Fitting a minibinder to a CHY-type domain-containing protein

The site on this CHY-type domain-containing protein posed a problem of mixed chemistry. Aromatic, leucine and proline side chains offered nonpolar surface, but lay among charged and polar groups, so a binder had to cover the one without stranding the other. All structures and binding effects here are model predictions, not experimental findings.

Target: MTSPELPAGERPAADRPAAGRPSVTVFGATVDDQTRCVHYRGPLDVVAIRFYCCGEFYPCFRCHADAADHALSVWPRELFDAHALLCGVCRSTLSIAEYQSSDACPSCGTAFNPGCSLHYPLYFGD

Starting design: SKRRMLEEGVRLFKRMSLSQQKRMIAEVDRMARMAKRQGNDDAYDLLMVLKATFQEEHAKKKAAQ

Here is the predicted structure of the unmutated complex.
């Protein structure tokens, strides 16, 4: 009997997809693929935030407030290693600690809007 | 500046009693809702930041009892 079975000792590796960045869905009133929204349309408004209360990414707190059916809660400081920021330019995520320490994406170097630090209490606890 | 005003407001808030703090948070919340109804986006954003900051400071003061 001739059978096209695999050679001994060579199991086909599960055809794992090529390593790649997971797709991240950004909710809210986005206006482009770089996570700008109807509320913030500047050239540096290229960050989306994953909200602690729901786990979903939104371009800004107003987008979240317009969509949410739940109370806002913020990331506790002990979880600041969580990747709760999405760079809209390169689509990589970054941690809260990385975001708060720099005005730029650690992966692609694009500048973020430095004025967004005023809004930190809406996303991140003390 | 907006940051400087927020910092001074927080310093004053920290000196309030727990009951004064609760009332101040309620007042800031009313002001934020009014700003939203009026379409005053800048005031809404600033008042919501102030509310969130006051809520966190109030919670810290309660926990220190």
């Amino acid at each position: 009997m001739t059978s096209p079975e695999l050679p001994a000792g060579e199991r086909p590796a599960a055809d794992r997809p090529a390593a790649g960045r997971p797709s991240v869905t950004v909710f809210g009133a986005t206006v482009d693929d770089q996570t700008r929204c109807v509320h913030y349309r500047g050239p540096l408004d290229v960050v989306a935030i994953r909200f602690y209360c729901c786990g979903e990414f939104y371009p800004c707190f107003r987008c979240h407030a317009d969509a949410a059916d739940h109370a806002l809660s913020v990331w506790p400081r002990e979880l600041f290693d969580a990747h709760a920021l999405l760079c809209g330019v390169c689509r990589s995520t970054l941690s809260i600690a990385e975001y708060q320490s720099s005005d730029a994406c650690p992966s692609c170097g694009t500048a973020f809007n430095p004025g967004c630090s005023l809004h930190y209490p809406l996303y991140f606890g003390d | 500046s907006k940051r400087r005003m927020l910092e001074e407001g927080v310093r004053l808030f920290k000196r309030m009693s727990l009951s004064q703090q609760k009332r101040m948070i309620a007042e800031v919340d009313r002001m934020a809702r009014m700003a939203k109804r009026q379409g005053n986006d800048d005031a809404y954003d600033l008042l919501m930041v102030l509310k969130a900051t006051f809520q966190e400071e109030h919670a810290k003061k309660k926990a220190a009892q």

The 65-residue binder began as the baseline. Its third helix ran from the target's Phe61 and Arg62, past Pro121 and Leu122, to the terminal Asp126. Its first helix met the target's Ser117 and Leu118, and its second contributed a salt bridge to Asp66.

Mutant 1. Asparagine in place of the binder's Asp45 gave a far poorer predicted binder. In the third helix, the aspartate had hydrogen-bonded to the target's Tyr40, packed against Phe61 and formed a salt bridge with Arg62. The mutant could not be placed reliably. Since asparagine is similar in size but neutral, the lost charge was a plausible cause.

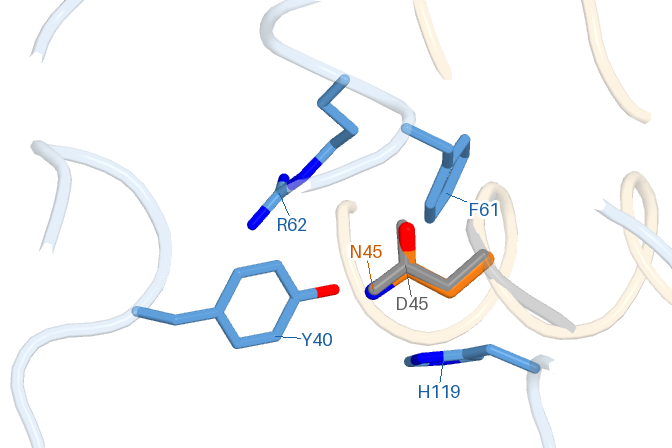
Asparagine (new, orange) in place of Asp45 (old, gray), overlaid on the earlier pose beside target Tyr40, Phe61 and Arg62 (blue). In every panel, a dashed line is a polar contact in that particular model; the text follows the consensus of the predictions, so the two can differ.

Mutant 2. Isoleucine in place of Ala52, further along that helix, left predicted binding essentially unchanged. Alanine had rested on the target's Pro121 and Leu122, whereas isoleucine touched Leu122 and Leu72, and the binder's Asp45 lost its packing on Phe61. The extra bulk seemed to trade one contact for another, and was not kept.

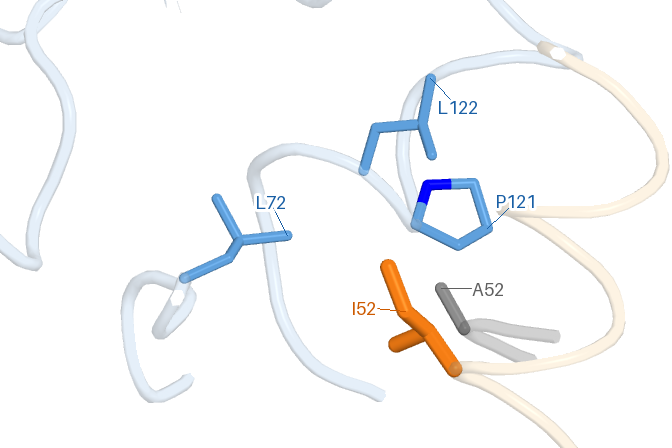
Isoleucine in place of Ala52, with target Leu72, Pro121 and Leu122.

Mutant 3. Aspartate in place of Tyr44, lysine in place of Met48 and valine in place of Glu56 were together predicted to impair binding severely. No convincing complex emerged. Tyr44 and Met48 had both covered the target's Phe61, Tyr44 also lay against Arg62, and Glu56 had met Gly125 and Asp126. Putting charges against a phenyl ring may have been costly, but no single swap could be blamed.

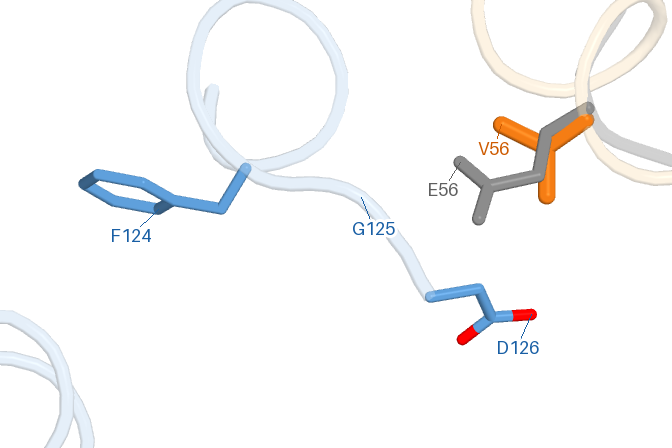
Valine in place of Glu56, overlaid on the earlier pose near target Phe124, Gly125 and Asp126.

Mutant 4. Lysine in place of Arg3, in the first helix, made no appreciable difference to predicted binding. Arginine's hydrogen bond to the target's Ser117 gave way to lysine packing on Leu118, which the binder's Lys2 no longer touched. Either long, basic side chain apparently served, and arginine stayed.

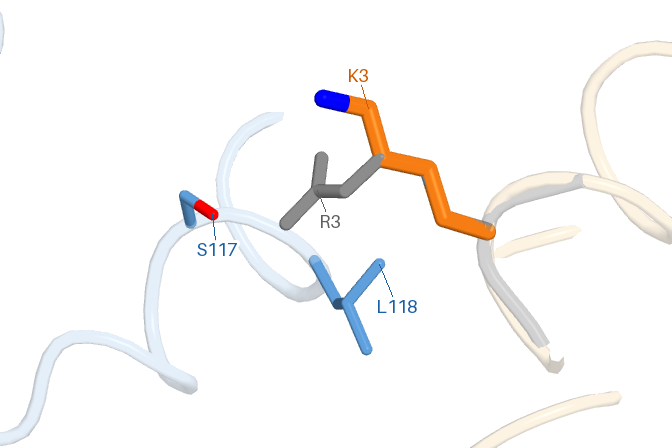
Lysine in place of Arg3, with target Ser117 and Leu118.

Mutant 5. With glutamate in place of Asp45, the design was a much poorer predicted binder. Its position on the target became uncertain. The charge was preserved, so in this baseline the extra methylene may have carried the carboxylate out of register with the target's Tyr40 and Arg62.

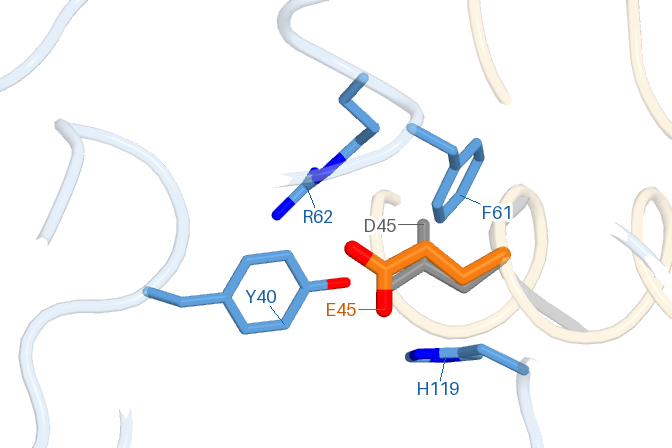
Glutamate in place of Asp45, overlaid on the earlier pose with target Tyr40, Phe61 and Arg62.

Mutant 6. Methionine in place of Glu56 was predicted to improve binding. Late in the third helix, glutamate had hydrogen-bonded to the backbone of the target's Asp126, but also sat close to its negative charge. Methionine gave up that bond, kept the packing on Gly125 and Asp126, and added Pro121. Less repulsion and more nonpolar contact probably outweighed the loss. This became the baseline.

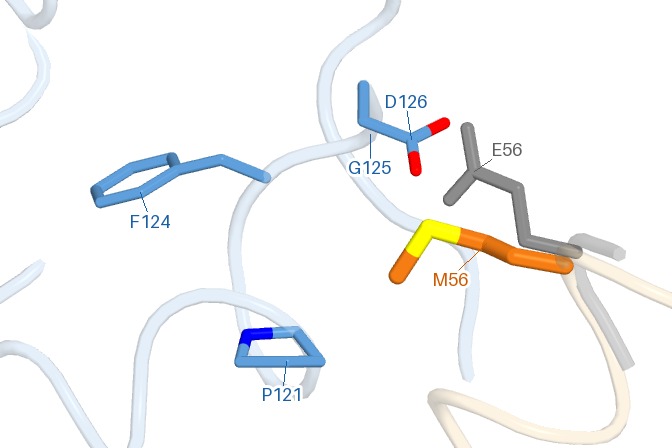
Methionine in place of Glu56, with target Pro121, Gly125 and Asp126.

Mutant 7. Asparagine in place of Asp45, now alongside Met56, again made a far poorer predicted binder. Aspartate had still engaged the target's Tyr40, Phe61 and Arg62, and the amide version found no dependable pose. The gain at the other end of the helix evidently could not compensate.

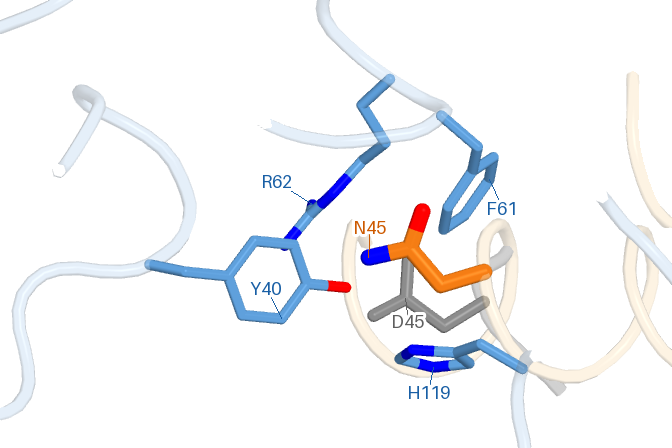
Asparagine in place of Asp45, overlaid on the earlier pose near target Tyr40, Phe61 and Arg62.

Mutant 8. Threonine in place of Val49 was predicted to impair binding greatly. Valine, midway along the third helix, had nestled against the target's His119, Pro121 and Leu122, and no trustworthy binding mode survived the swap. Threonine has nearly the same shape but exchanges a methyl for a hydroxyl, which suggested that this spot resisted burying a polar group.

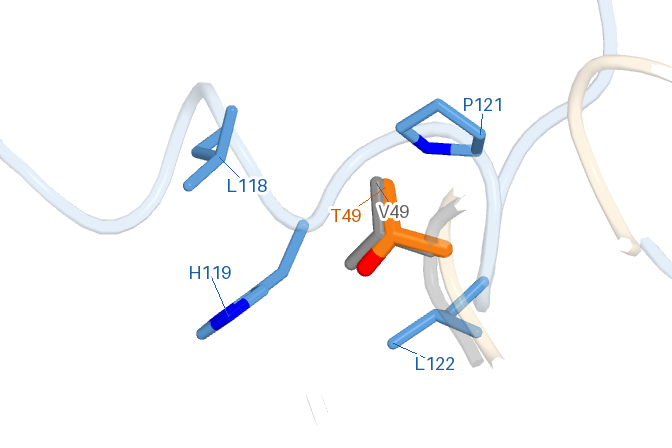
Threonine in place of Val49, with target His119, Pro121 and Leu122.

Mutant 9. Phenylalanine in place of Met48 produced a much poorer predicted binder. Methionine had lain against the target's Phe61, while the mutant's docking was unresolved. Two phenyl rings can pack well, but here a rigid ring may have been unable to follow the surface as a flexible, nonpolar chain did.

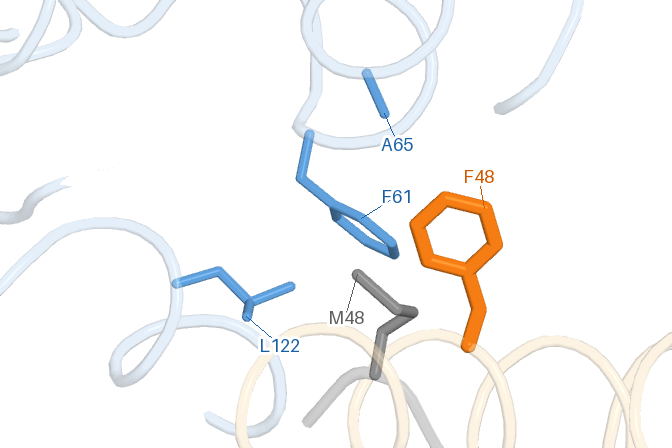
Phenylalanine in place of Met48, with target Phe61, Ala65 and Leu122.

Mutant 10. Methionine in place of Thr53 yielded a better predicted binder. From the third helix, threonine had only grazed the target's Pro121, whereas methionine packed against it. The longer side chain probably buried more of the proline ring, and methionine is also more comfortable in a helix. The baseline now carried Met53 and Met56.

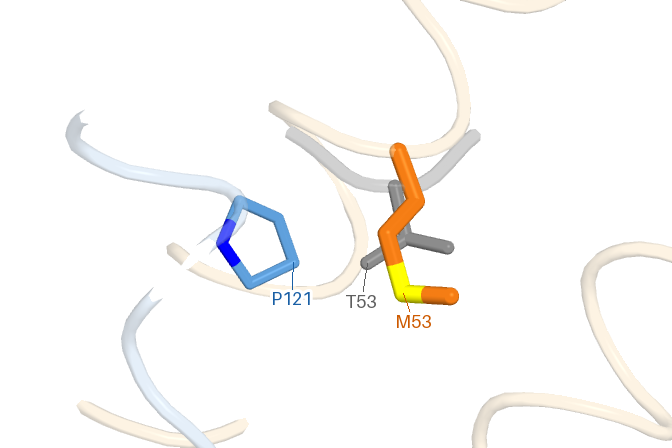
Methionine in place of Thr53, with target Pro121.

Mutant 11. Glutamine in place of Tyr44, leucine in place of Asp45 and phenylalanine in place of Val49 were jointly predicted to impair binding drastically. The model could not settle on a complex. At once, the swaps removed a ring from the target's Phe61 and Arg62, took an acid from Tyr40 and Arg62, and enlarged the side chain facing His119, Pro121 and Leu122. Their effects could not be separated.

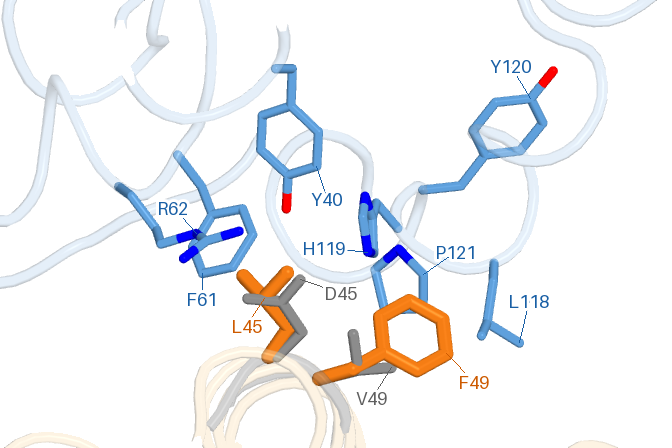
Phenylalanine in place of Val49 and leucine in place of Asp45, overlaid on the earlier pose with target Tyr40, Phe61, Arg62, His119 and Pro121.

Mutant 12. Phenylalanine in place of Met16 was about neutral for predicted binding. Neither side chain in this binder loop made lasting contact with the target, which presumably explained the indifference. Methionine was retained.

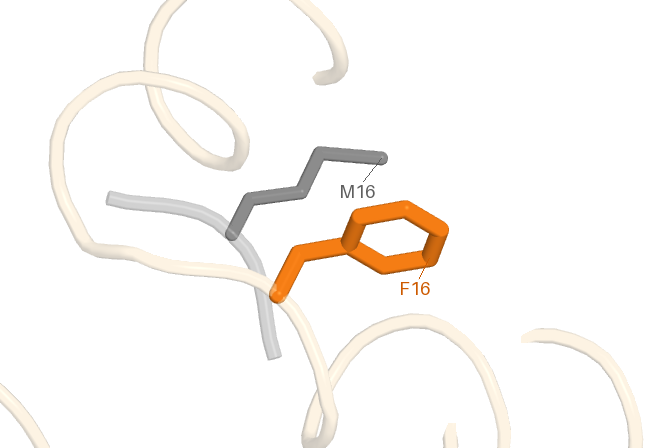
Phenylalanine in place of Met16, with no target residue near enough to draw.

Mutant 13. Isoleucine in place of Glu27, glutamate in place of Asp42 and glutamate in place of Asp45 together made a better predicted binder. Positions 27 and 42, in the second and third helices, had no persistent target contact before or after. Glu45 still packed on the target's Phe61 but lacked aspartate's bonds to Tyr40 and Arg62, so the contacts did not explain the gain. The same swap had fared badly in mutant 5, suggesting that its effect depended on the surrounding sequence. All three entered the baseline.

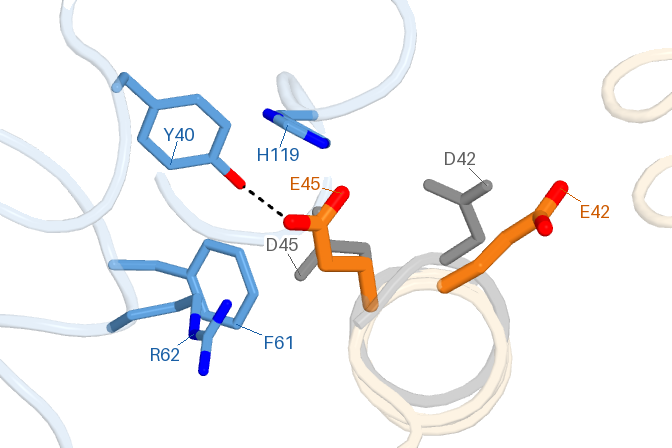
Glutamates in place of Asp45 and Asp42, with target Tyr40, Phe61 and Arg62.

Mutant 14. Tryptophan in place of Val49 gave a far poorer predicted binder. No credible pose was found. The indole was probably too large for the space valine had filled against the target's His119, Pro121 and Leu122. Taken with the threonine result, this pointed to limits on both size and polarity.

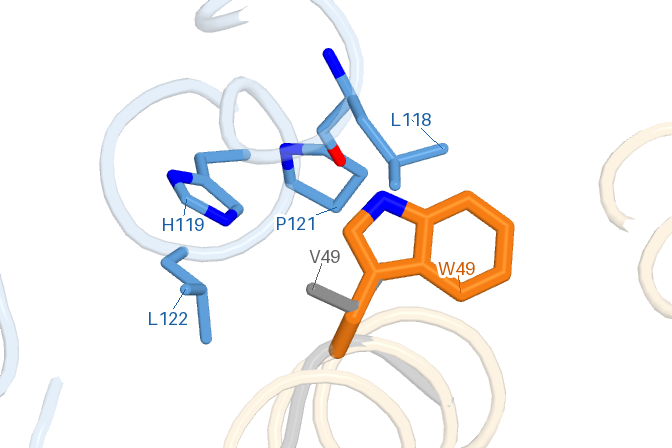
Tryptophan in place of Val49, overlaid on the earlier pose with target His119, Pro121 and Leu122.

Mutant 15. Arginine in place of Glu8, aspartate in place of Glu45 and alanine in place of Met53 were predicted, as a set, to impair binding. Position 8, in the first helix, remained without steady target contact. Asp45 regained its bonds to the target's Tyr40 and Arg62, but Ala53 scarcely reached Pro121. Lost proline packing would fit with mutant 10, although it was not isolated here. The baseline stood.

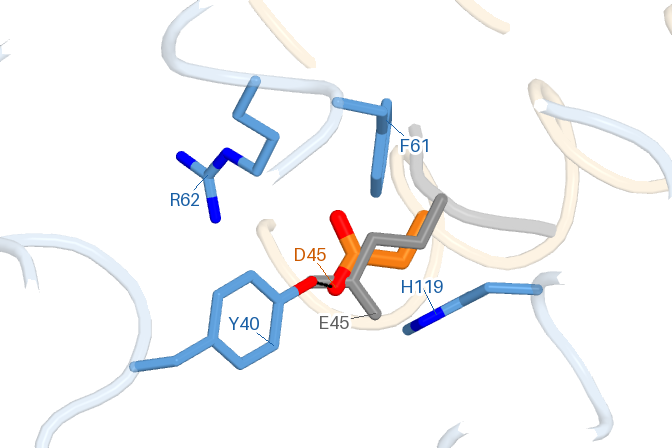
Aspartate in place of Glu45, with target Tyr40, Phe61 and Arg62.

Mutant 16. Glycine in place of Ala52 made a much poorer predicted binder. Alanine had packed on the target's Pro121 and Leu122, while glycine merely brushed Leu122. Elsewhere, the binder's Lys2 left Leu118, Lys36 lost its salt bridge to Asp66, Arg3 shifted its hydrogen bond to the Ser117 backbone, and Val49 picked up Phe61. Removing the methyl probably loosened both the packing and the helix, letting the binder shift.

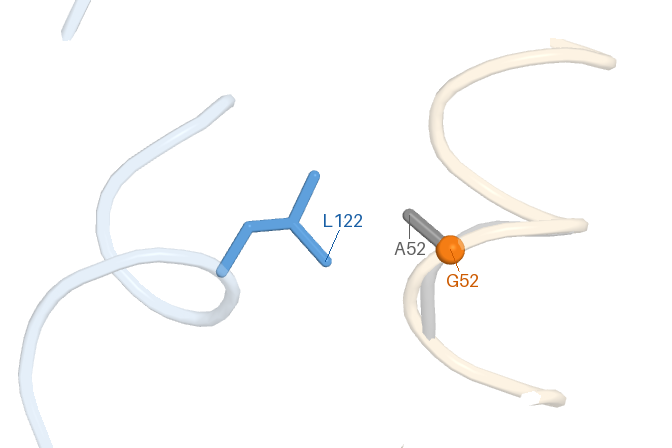
Glycine in place of Ala52 beside target Leu122, with the old binder overlaid on the new pose.

The best design was mutant 13, a far better predicted binder than the start, with a confidently modelled interface. It carried Ile27, Glu42, Glu45, Met53 and Met56.

Final design: SKRRMLEEGVRLFKRMSLSQQKRMIAIVDRMARMAKRQGNDEAYELLMVLKAMFQMEHAKKKAAQ

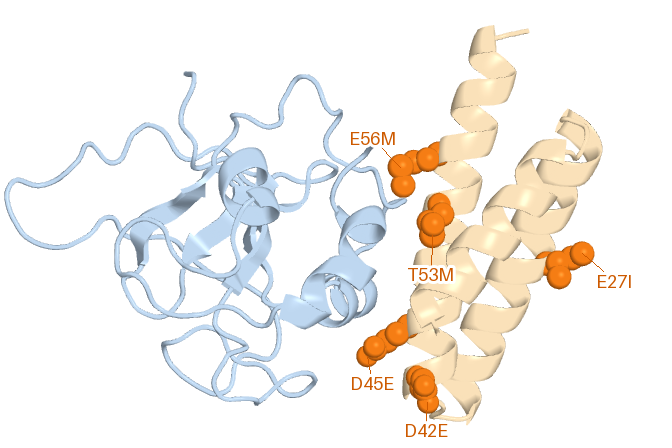
The final complex, with the target pale blue, the binder pale orange and side chains that differ from the start as orange spheres.

For this target, the predictions favored a largely nonpolar face on the binder's third helix. Against the target's His119, Pro121 and Leu122, that meant compact valine at 49, alanine or isoleucine at 52, and methionines at 53 and 56 to cover the proline. Against Phe61, they favored flexible Met48 beside Tyr44, though the tyrosine was never changed alone. Position 45 did best as an acid, with the choice of aspartate or glutamate depending on context.

Around this core, the binder's Lys36, Asp41 and Lys60 paired with the target's Asp66, Arg62 and Asp126, while Lys2, Arg3 and Leu6 covered Leu118. Of these, only Arg3 was varied, and lysine did as well. The predictions argued against asparagine at 45, a ring at 48, a polar or bulky side chain at 49, glycine at 52, and an acid at 56 facing the target's Asp126.